# A nanobody against 5-carboxymethyl-2-hydroxymuconate isomerase

The surface we are looking at belongs to 5-carboxymethyl-2-hydroxymuconate isomerase from Parashewanella. It is a largely helical patch, edged by loops, where charged and hydrophobic side chains sit side by side. Our binder was a nanobody of 115 residues.

Target sequence: MPHCIIEHSDDFNSSILVEAVFKGALTSRLFESQDIKVRAQPFSHYQVGFKRSAFIHVTLRMMSGRGYEQKVNLVQSVVEQLKGLNYDEVSITTEIQEIDERTYCKQLV

Starting nanobody: QVQLQESGGGLVQAGGSLRLSCAASGSVSIDGFVTWYRQAPGKQREWVATMVPDGRTSYASSVEGRFTLSRDNAKNTVYLQMNSLKPEDTAVYYCNLLTEEGDYWGQGTQVTVSS

Folding the sequences together gives this model.
């Protein structure tokens, strides 16, 4: 079940990014909609190159066990949704961090 | 069989208004993620607006304040009200519906704004 974490420069509306990443994760067809959790954190204090260029970075935390092709498709699906927003001069990066199931717990209350 | 149908496009003078409709048929409800995109000749398709399942809406900066999404669950339809239209709004407008069952696209409806 993925936790999708968006870290971005404060040039962007976080809600728009959250919607795009949720759509990207859902269209990968790896997850049930109720299991996809997306959140965003804007940063006003950062450095990218000499010009302080805009950035969007997505960390997709998910359980291990998926194949490389599935993971690549997930990353591509998320990146495509973010590219579809048509921002200029922004670095978009996405990575997967697998969760160790031995130390993971989920409770629905 | 699910069918997504856009309507309401046409020719309008700058400053005018149009209302686009995106209607779903078959067994699929319009209460998924409903997204409008547009594509002008020779340009990449661009995002315009999204309504999420709980009814919250978001808009591209180029249309915010002029375009408004609404949903009529009884008619299984989402509307895009487009006010204060400009020639740069000229494009084919596409409706996308994303649900747990699938990712559906309409055929597009032409909007032309004359100066």
């Amino acid at each position: 079940m993925p936790h999708c974490i968006i870290e971005h420069s404060d040039d962007f509306n976080s809600s728009i990014l959250v919607e795009a990443v949720f759509k990207g994760a859902l269209t990968s067809r790896l997850f049930e909609s109720q299991d996809i959790k997306v959140r965003a954190q804007p940063f006003s204090h950062y450095q990218v190159g000499f010009k302080r260029s805009a950035f969007i970075h997505v960390t997709l935390r998910m359980m291990s066990g998926r194949g490389y092709e599935q993971k690549v498709n997930l990353v591509q699906s998320v990146v495509e949704q973010l590219k579809g927003l048509n921002y200029d001069e922004v670095s978009i990066t996405t990575e997967i961090q697998e969760i160790d199931e031995r130390t993971y717990c989920k409770q629905l209350v | 069989q699910v069918q997504l149908q856009e309507s309401g496009g046409g020719l309008v003078q700058a400053g005018g208004s149009l209302r686009l409709s995106c209607a779903a048929s078959g067994s699929v409800s319009i209460d998924g993620f409903v997204t409008w995109y547009r594509q002008a000749p020779g340009k990449q398709r661009e995002w315009v607006a999204t309504m999420v399942p709980d009814g919250r809406t978001s808009y591209a900066s180029s249309v915010e304040g002029r375009f408004t999404l609404s949903r009529d669950n009884a008619k299984n339809t989402v509307y895009l009200q487009m006010n204060s239209l400009k020639p740069e709004d000229t494009a084919v407008y596409y409706c996308n519906l994303l649900t747990e069952e699938g990712d559906y696209w309409g055929q597009g409806t032409q909007v032309t704004v004359s100066s």

Nothing here was measured: the structures were computed, and every effect on binding was a judgement of the modelled interface. Numbering runs sequentially along each chain, without an antibody scheme.

At the start, the nanobody's T35, Y37 and N96 hydrogen-bonded to target K23, and its V52 and S58 met target E19. Framework W47 lay against target I16 and L85, while the CDR3 backbone hydrogen-bonded to target R29. Each mutant was built on the best design so far, which I will call the parent sequence. All mutations were in the nanobody.

## L98R and D103E

For the L98R, D103E mutant, predicted affinity fell relative to the parent sequence. In CDR3, L98 had rested against target K23, L26 and T27, while D103 only grazed target T27 and R29. The mutant had no reliable pose. A long, positive arginine beside the target's lysine is a plausible culprit, although the mutations were not separated.

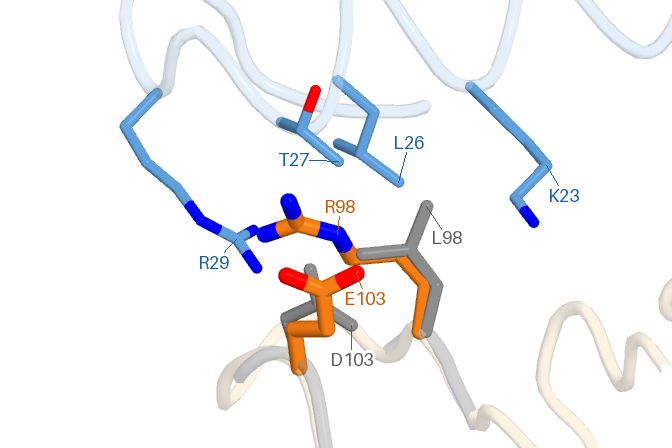
L98R and D103E overlaid on the parent pose near target K23, L26, T27 and R29, with old side chains gray, new ones orange and target residues blue. The close-ups each come from a single predicted structure, whose polar contacts are dashed; the text counts only contacts that most of the models share.

## L98D and G102E

The affinity prediction for L98D with G102E pointed down, and no convincing pose emerged. Aspartate put a charge where leucine had touched target L26, and glutamate added a side chain where G102 had used its backbone to bond to target R29. Simply offering acids to this basic stretch was apparently not enough.

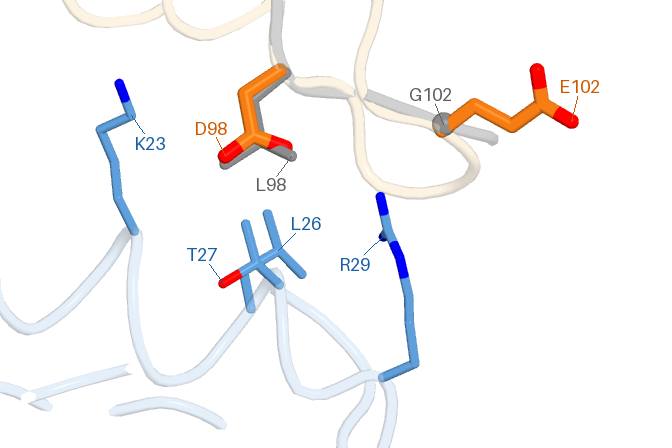
L98D and G102E overlaid on the parent pose near target K23, L26, T27 and R29.

## L98A

Introducing L98A was predicted to raise binding. Alanine still touched target K23 but gave up leucine's contacts with L26 and T27. Lost contacts do not explain a gain, so my inference is that a small side chain let CDR3 settle more comfortably against the helix. This mutant became the parent sequence.

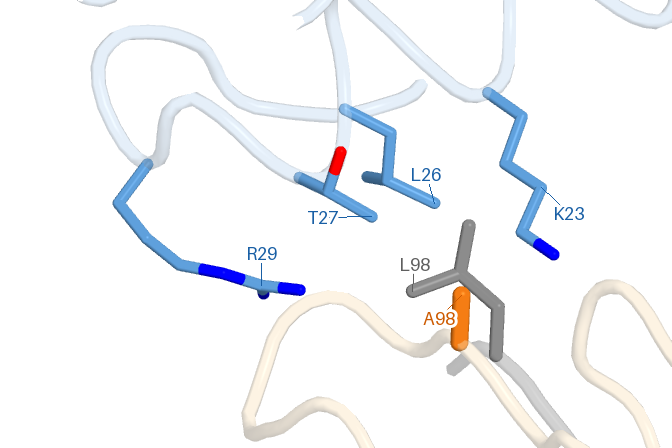
L98A beside target K23, L26, T27 and R29.

## E101M and G102W

With E101M and G102W, computed affinity dropped far below the parent's, and the pose became uncertain. E101 had only brushed target R29, while G102 had made a backbone hydrogen bond to it. Tryptophan may have crowded that close approach, though the loss of an acid near the arginine could also have mattered.

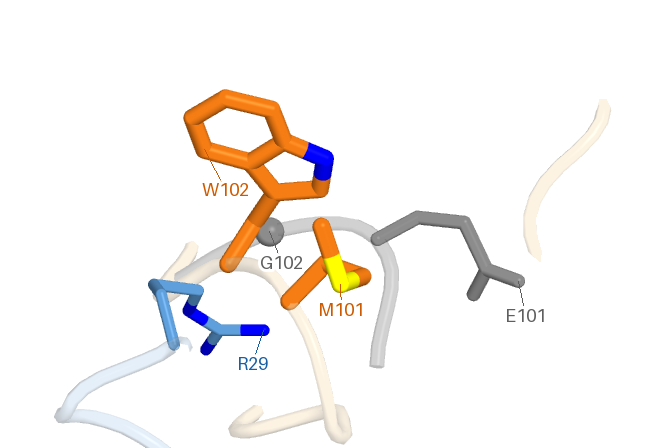
E101M and G102W overlaid on the parent pose beside target R29.

## V52Y

For V52Y, the prediction was a steep decline in affinity. The compact valine in CDR2 had sat against target E19, and with tyrosine the nanobody could not be placed with confidence. This single mutation suggested that a large ring fits poorly against that part of the helix.

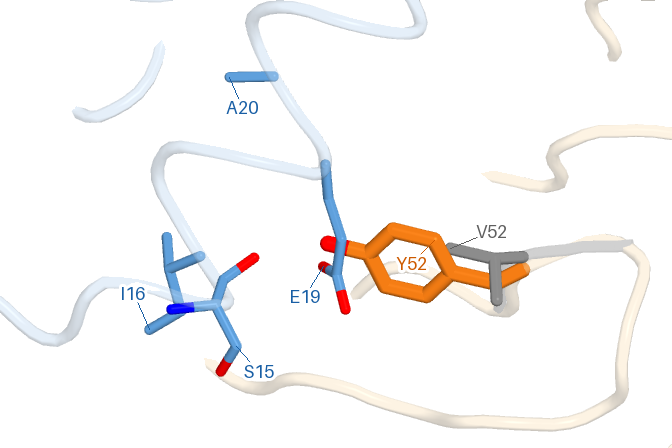
V52Y overlaid on the parent pose near target S15, I16, E19 and A20.

## F33R and T99Y

Introducing F33R and T99Y was expected to weaken binding greatly. In the parent, F33 of CDR1 lay across target E19, F22 and K23, and the T99 backbone bonded to target R29. No dependable pose remained. Either a positive charge near the lysine or a bulky ring in CDR3 could have been responsible.

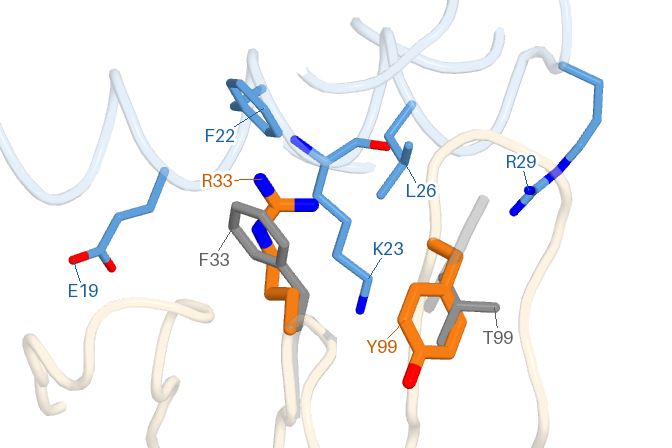
F33R and T99Y overlaid on the parent pose near target E19, F22, K23, L26 and R29.

## V52T and G102A

For the V52T, G102A mutant, predicted affinity stayed about level. Threonine, close to valine in shape, still met target E19, and alanine kept the backbone bond to target R29. The nanobody gained salt bridges from R56 to target E19 and from D103 to target R29, and D103 also touched target T27. However, F33 and A98 lost contact with target K23, perhaps offsetting those gains. The parent sequence was kept.

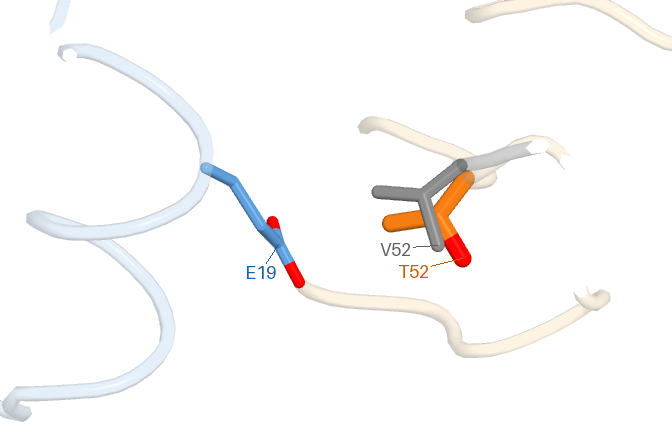
V52T beside target E19.

## N96A and G102L

The predicted affinity of N96A with G102L came out far lower, without a trustworthy pose. Alanine could not supply the side-chain hydrogen bond from N96 of CDR3 to target K23, and leucine added bulk where the backbone approached target R29. Both were plausible costs, and this mutant could not distinguish them.

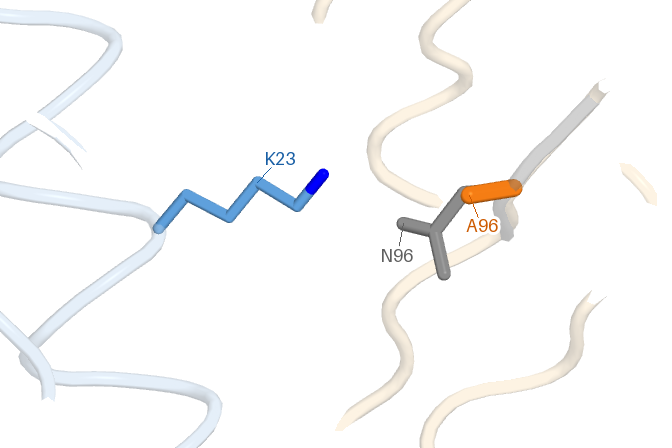
N96A overlaid on the parent pose beside target K23.

## V52R and N96E

Introducing V52R and N96E was predicted to lower binding. E96 turned the hydrogen bond with target K23 into a salt bridge, and D103 gained another with target R29. R52, like valine, merely leaned on target E19. The contacts do not explain the decline, though burying charges costs favorable interactions with water, and salt bridges need not repay that.

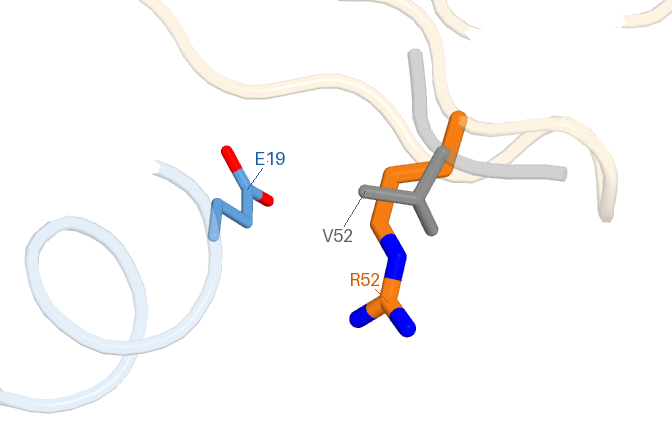
V52R beside target E19.

## F33L and S58H

For F33L with S58H, computed affinity was little changed. Leucine kept phenylalanine's contacts with target F22 and K23 but left E19. In CDR2, histidine traded serine's hydrogen bond to target E19 for packing against S15, I16 and E19, while the nanobody's R56 gained a salt bridge to E19. The exchanges seemed to balance, and the parent sequence stayed.

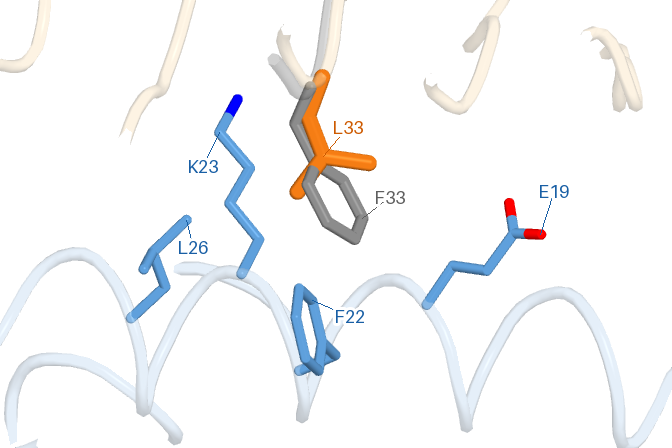
F33L beside target E19, F22, K23 and L26.

## N96Y and T99M

The affinity prediction for N96Y with T99M went sharply down, and the model found no secure placement. Tyrosine replaced the small amide bonded to target K23, and methionine replaced the threonine whose backbone met target R29. Larger side chains may have disturbed the spacing that these hydrogen bonds required.

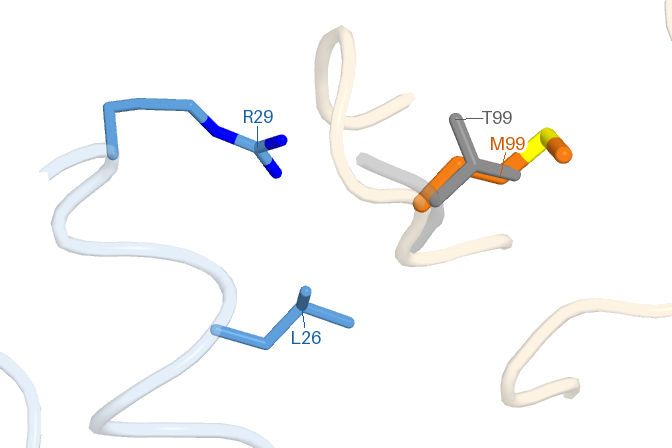
T99M overlaid on the parent pose near target L26 and R29.

## D31N

Introducing D31N was predicted to leave binding essentially intact. Neither aspartate nor asparagine at this CDR1 position made a lasting contact with the target, so removing the charge presumably had little to act on. The parent sequence was retained.

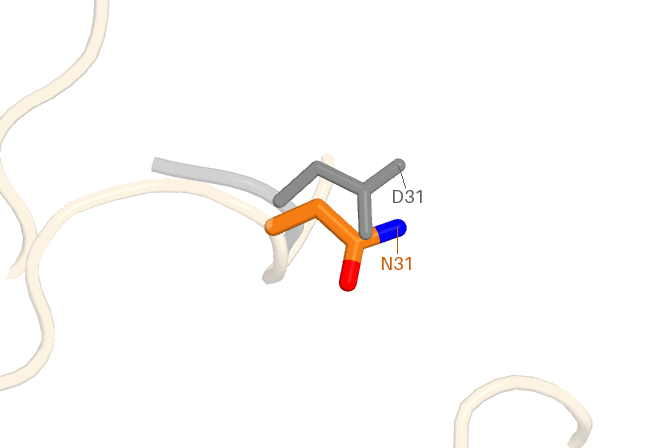
D31N, with no target residue close enough to be drawn.

## T50K and T99W

For the T50K, T99W mutant, modelled affinity fell a long way, and no reliable pose was found. T50 in CDR2 had just skimmed target E19, so lysine offered a complementary charge, but also a much longer side chain. Tryptophan enlarged the position whose backbone bonded to target R29. Crowding at either site was possible.

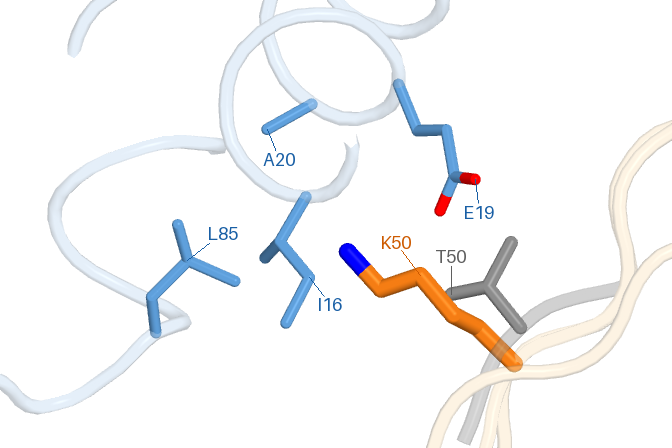
T50K near target I16, E19, A20 and L85.

## V52T and A98L

Predicted affinity for V52T with A98L was down by a wide margin. Valine had touched target E19 and alanine target K23, but the mutant had no clear pose. Threonine had been tolerated alongside G102A, whereas leucine had already compared poorly with alanine. Suspicion therefore fell mainly on the returning bulk at position 98.

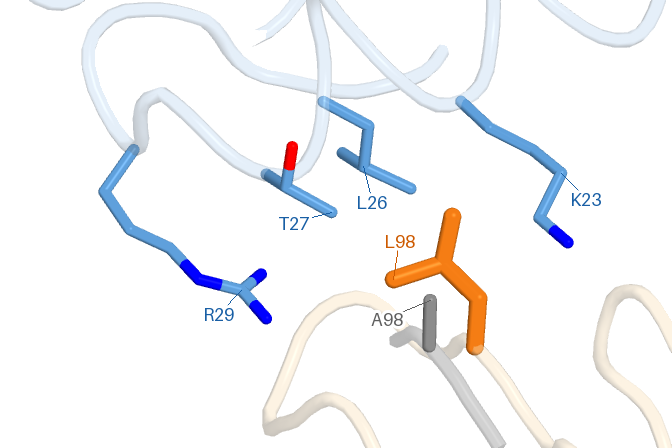
A98L near target K23, L26, T27 and R29.

## E100D and D103E

Introducing E100D and D103E was predicted to strengthen binding. The shorter D100 preserved the backbone bond to target R29, the hydrogen bonds to target S33 and the packing on E32 and S33, despite still sitting near the like charge of E32. The longer E103 now rested on target T27, which aspartate had only grazed.

Elsewhere, framework Y37 gained a hydrogen bond to target Q81, and the E101 backbone gained one to target R29. Adjusting the lengths of the acids may have seated CDR3 better, though neither mutation can take the credit alone. This became the parent sequence.

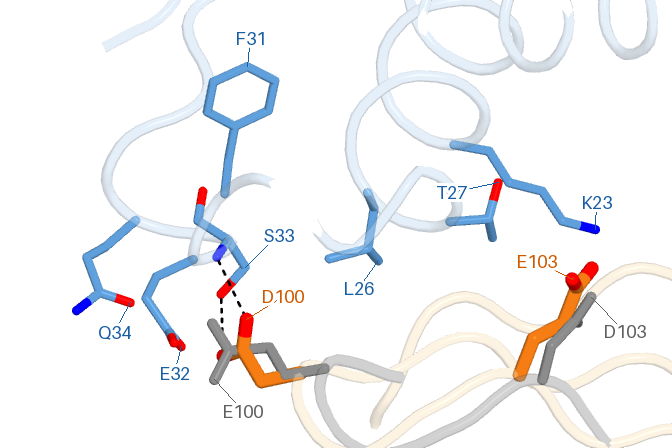
E100D and D103E near target K23, T27, E32 and S33.

## V52Y

For V52Y on this new parent, predicted affinity again fell steeply. This time there was a pose: tyrosine lay against target E19 as valine had, and framework E46 picked up a contact with target N86. Those contacts did not account for the loss, but the result agreed with a preference for a compact side chain.

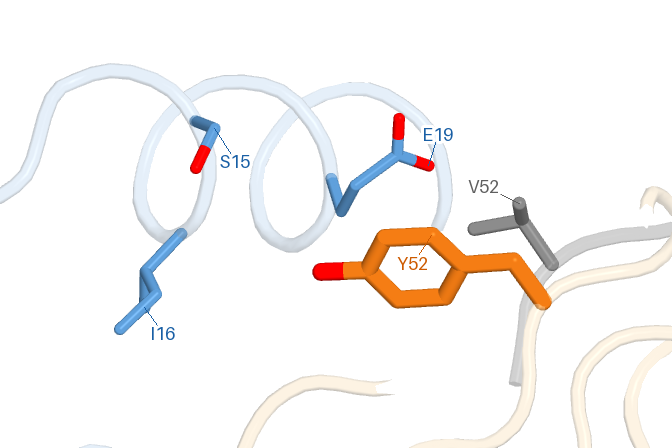
V52Y beside target S15, I16 and E19.

## V52Y and E101G

The prediction for V52Y with E101G was far lower affinity. Tyrosine still touched target E19, while glycine lost the backbone bond from position 101 to target R29, perhaps by loosening the loop. Since V52Y alone had produced a large drop, the cost of glycine remained unclear.

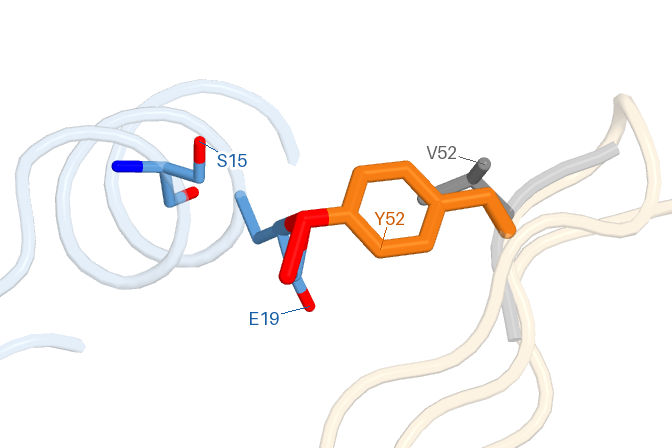
V52Y beside target S15 and E19.

## D31N and F33L

Introducing D31N and F33L was predicted to improve binding. Position 31 still made no steady contact. Leucine packed against target K23, where phenylalanine had been touching E19 and F22, and A98 lost its own contact with K23. Each mutation had appeared in a neutral mutant of an earlier parent, so the gain may have depended on their pairing or on the altered CDR3. Both were carried forward.

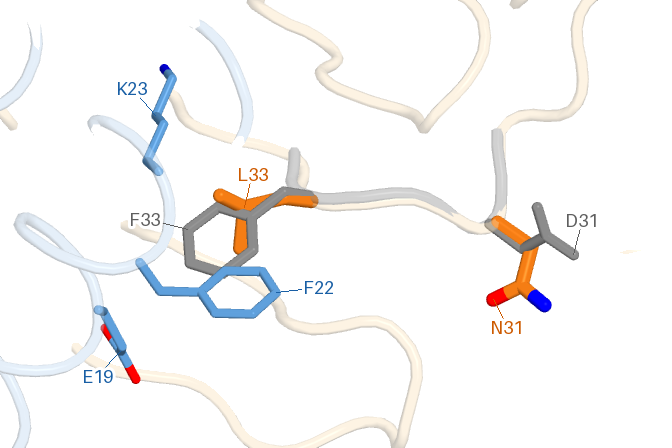
F33L and D31N, with target E19, F22 and K23.

## The resulting design

That mutant was the best overall, carrying D31N, F33L, L98A, E100D and D103E. Its predicted binding was far better than the starting nanobody's, although confidence in the modelled interface was only moderate.

Final nanobody: QVQLQESGGGLVQAGGSLRLSCAASGSVSINGLVTWYRQAPGKQREWVATMVPDGRTSYASSVEGRFTLSRDNAKNTVYLQMNSLKPEDTAVYYCNLATDEGEYWGQGTQVTVSS

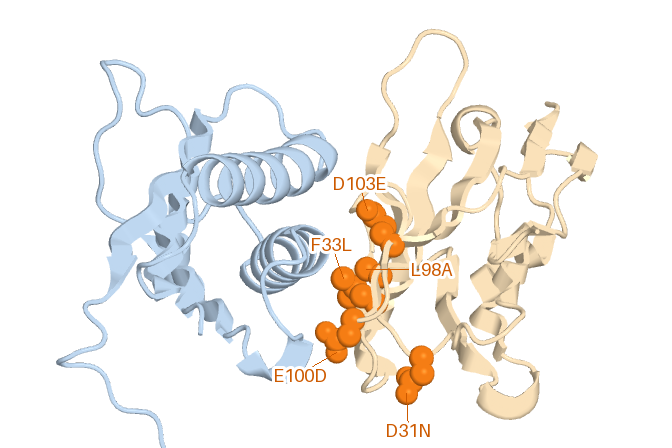
The whole final complex, with the target pale blue, the nanobody pale orange and side chains that differ from the start as orange spheres.

## What this target wants from a binder

The predictions favored surrounding target K23 with neutral hydrogen-bonding partners, T35, Y37 and N96, with a hydrophobic leucine at binder position 33. Target E19 was met by the compact T50, V52 and S58. The framework contributed too: W47 covered target I16 and L85 and made a backbone bond to G84, while Y37 reached target Q81.

In CDR3, the predictions favored alanine at 98, the only gain traced to a single mutation, and a backbone from 99 to 101 able to bond to target R29. They also favored the pairing of a short acid at 100, beside target S33, with a longer one at 103, against target T27. Glycine or alanine was accommodated at 102.

What they disfavored most clearly was tyrosine at 52 and leucine at 98. Charges at 98, replacements for N96 and larger residues at 99 or 102 also fared poorly, though always in double mutants. On this surface, the predictions favored modest side chains that fit over added bulk or extra salt bridges.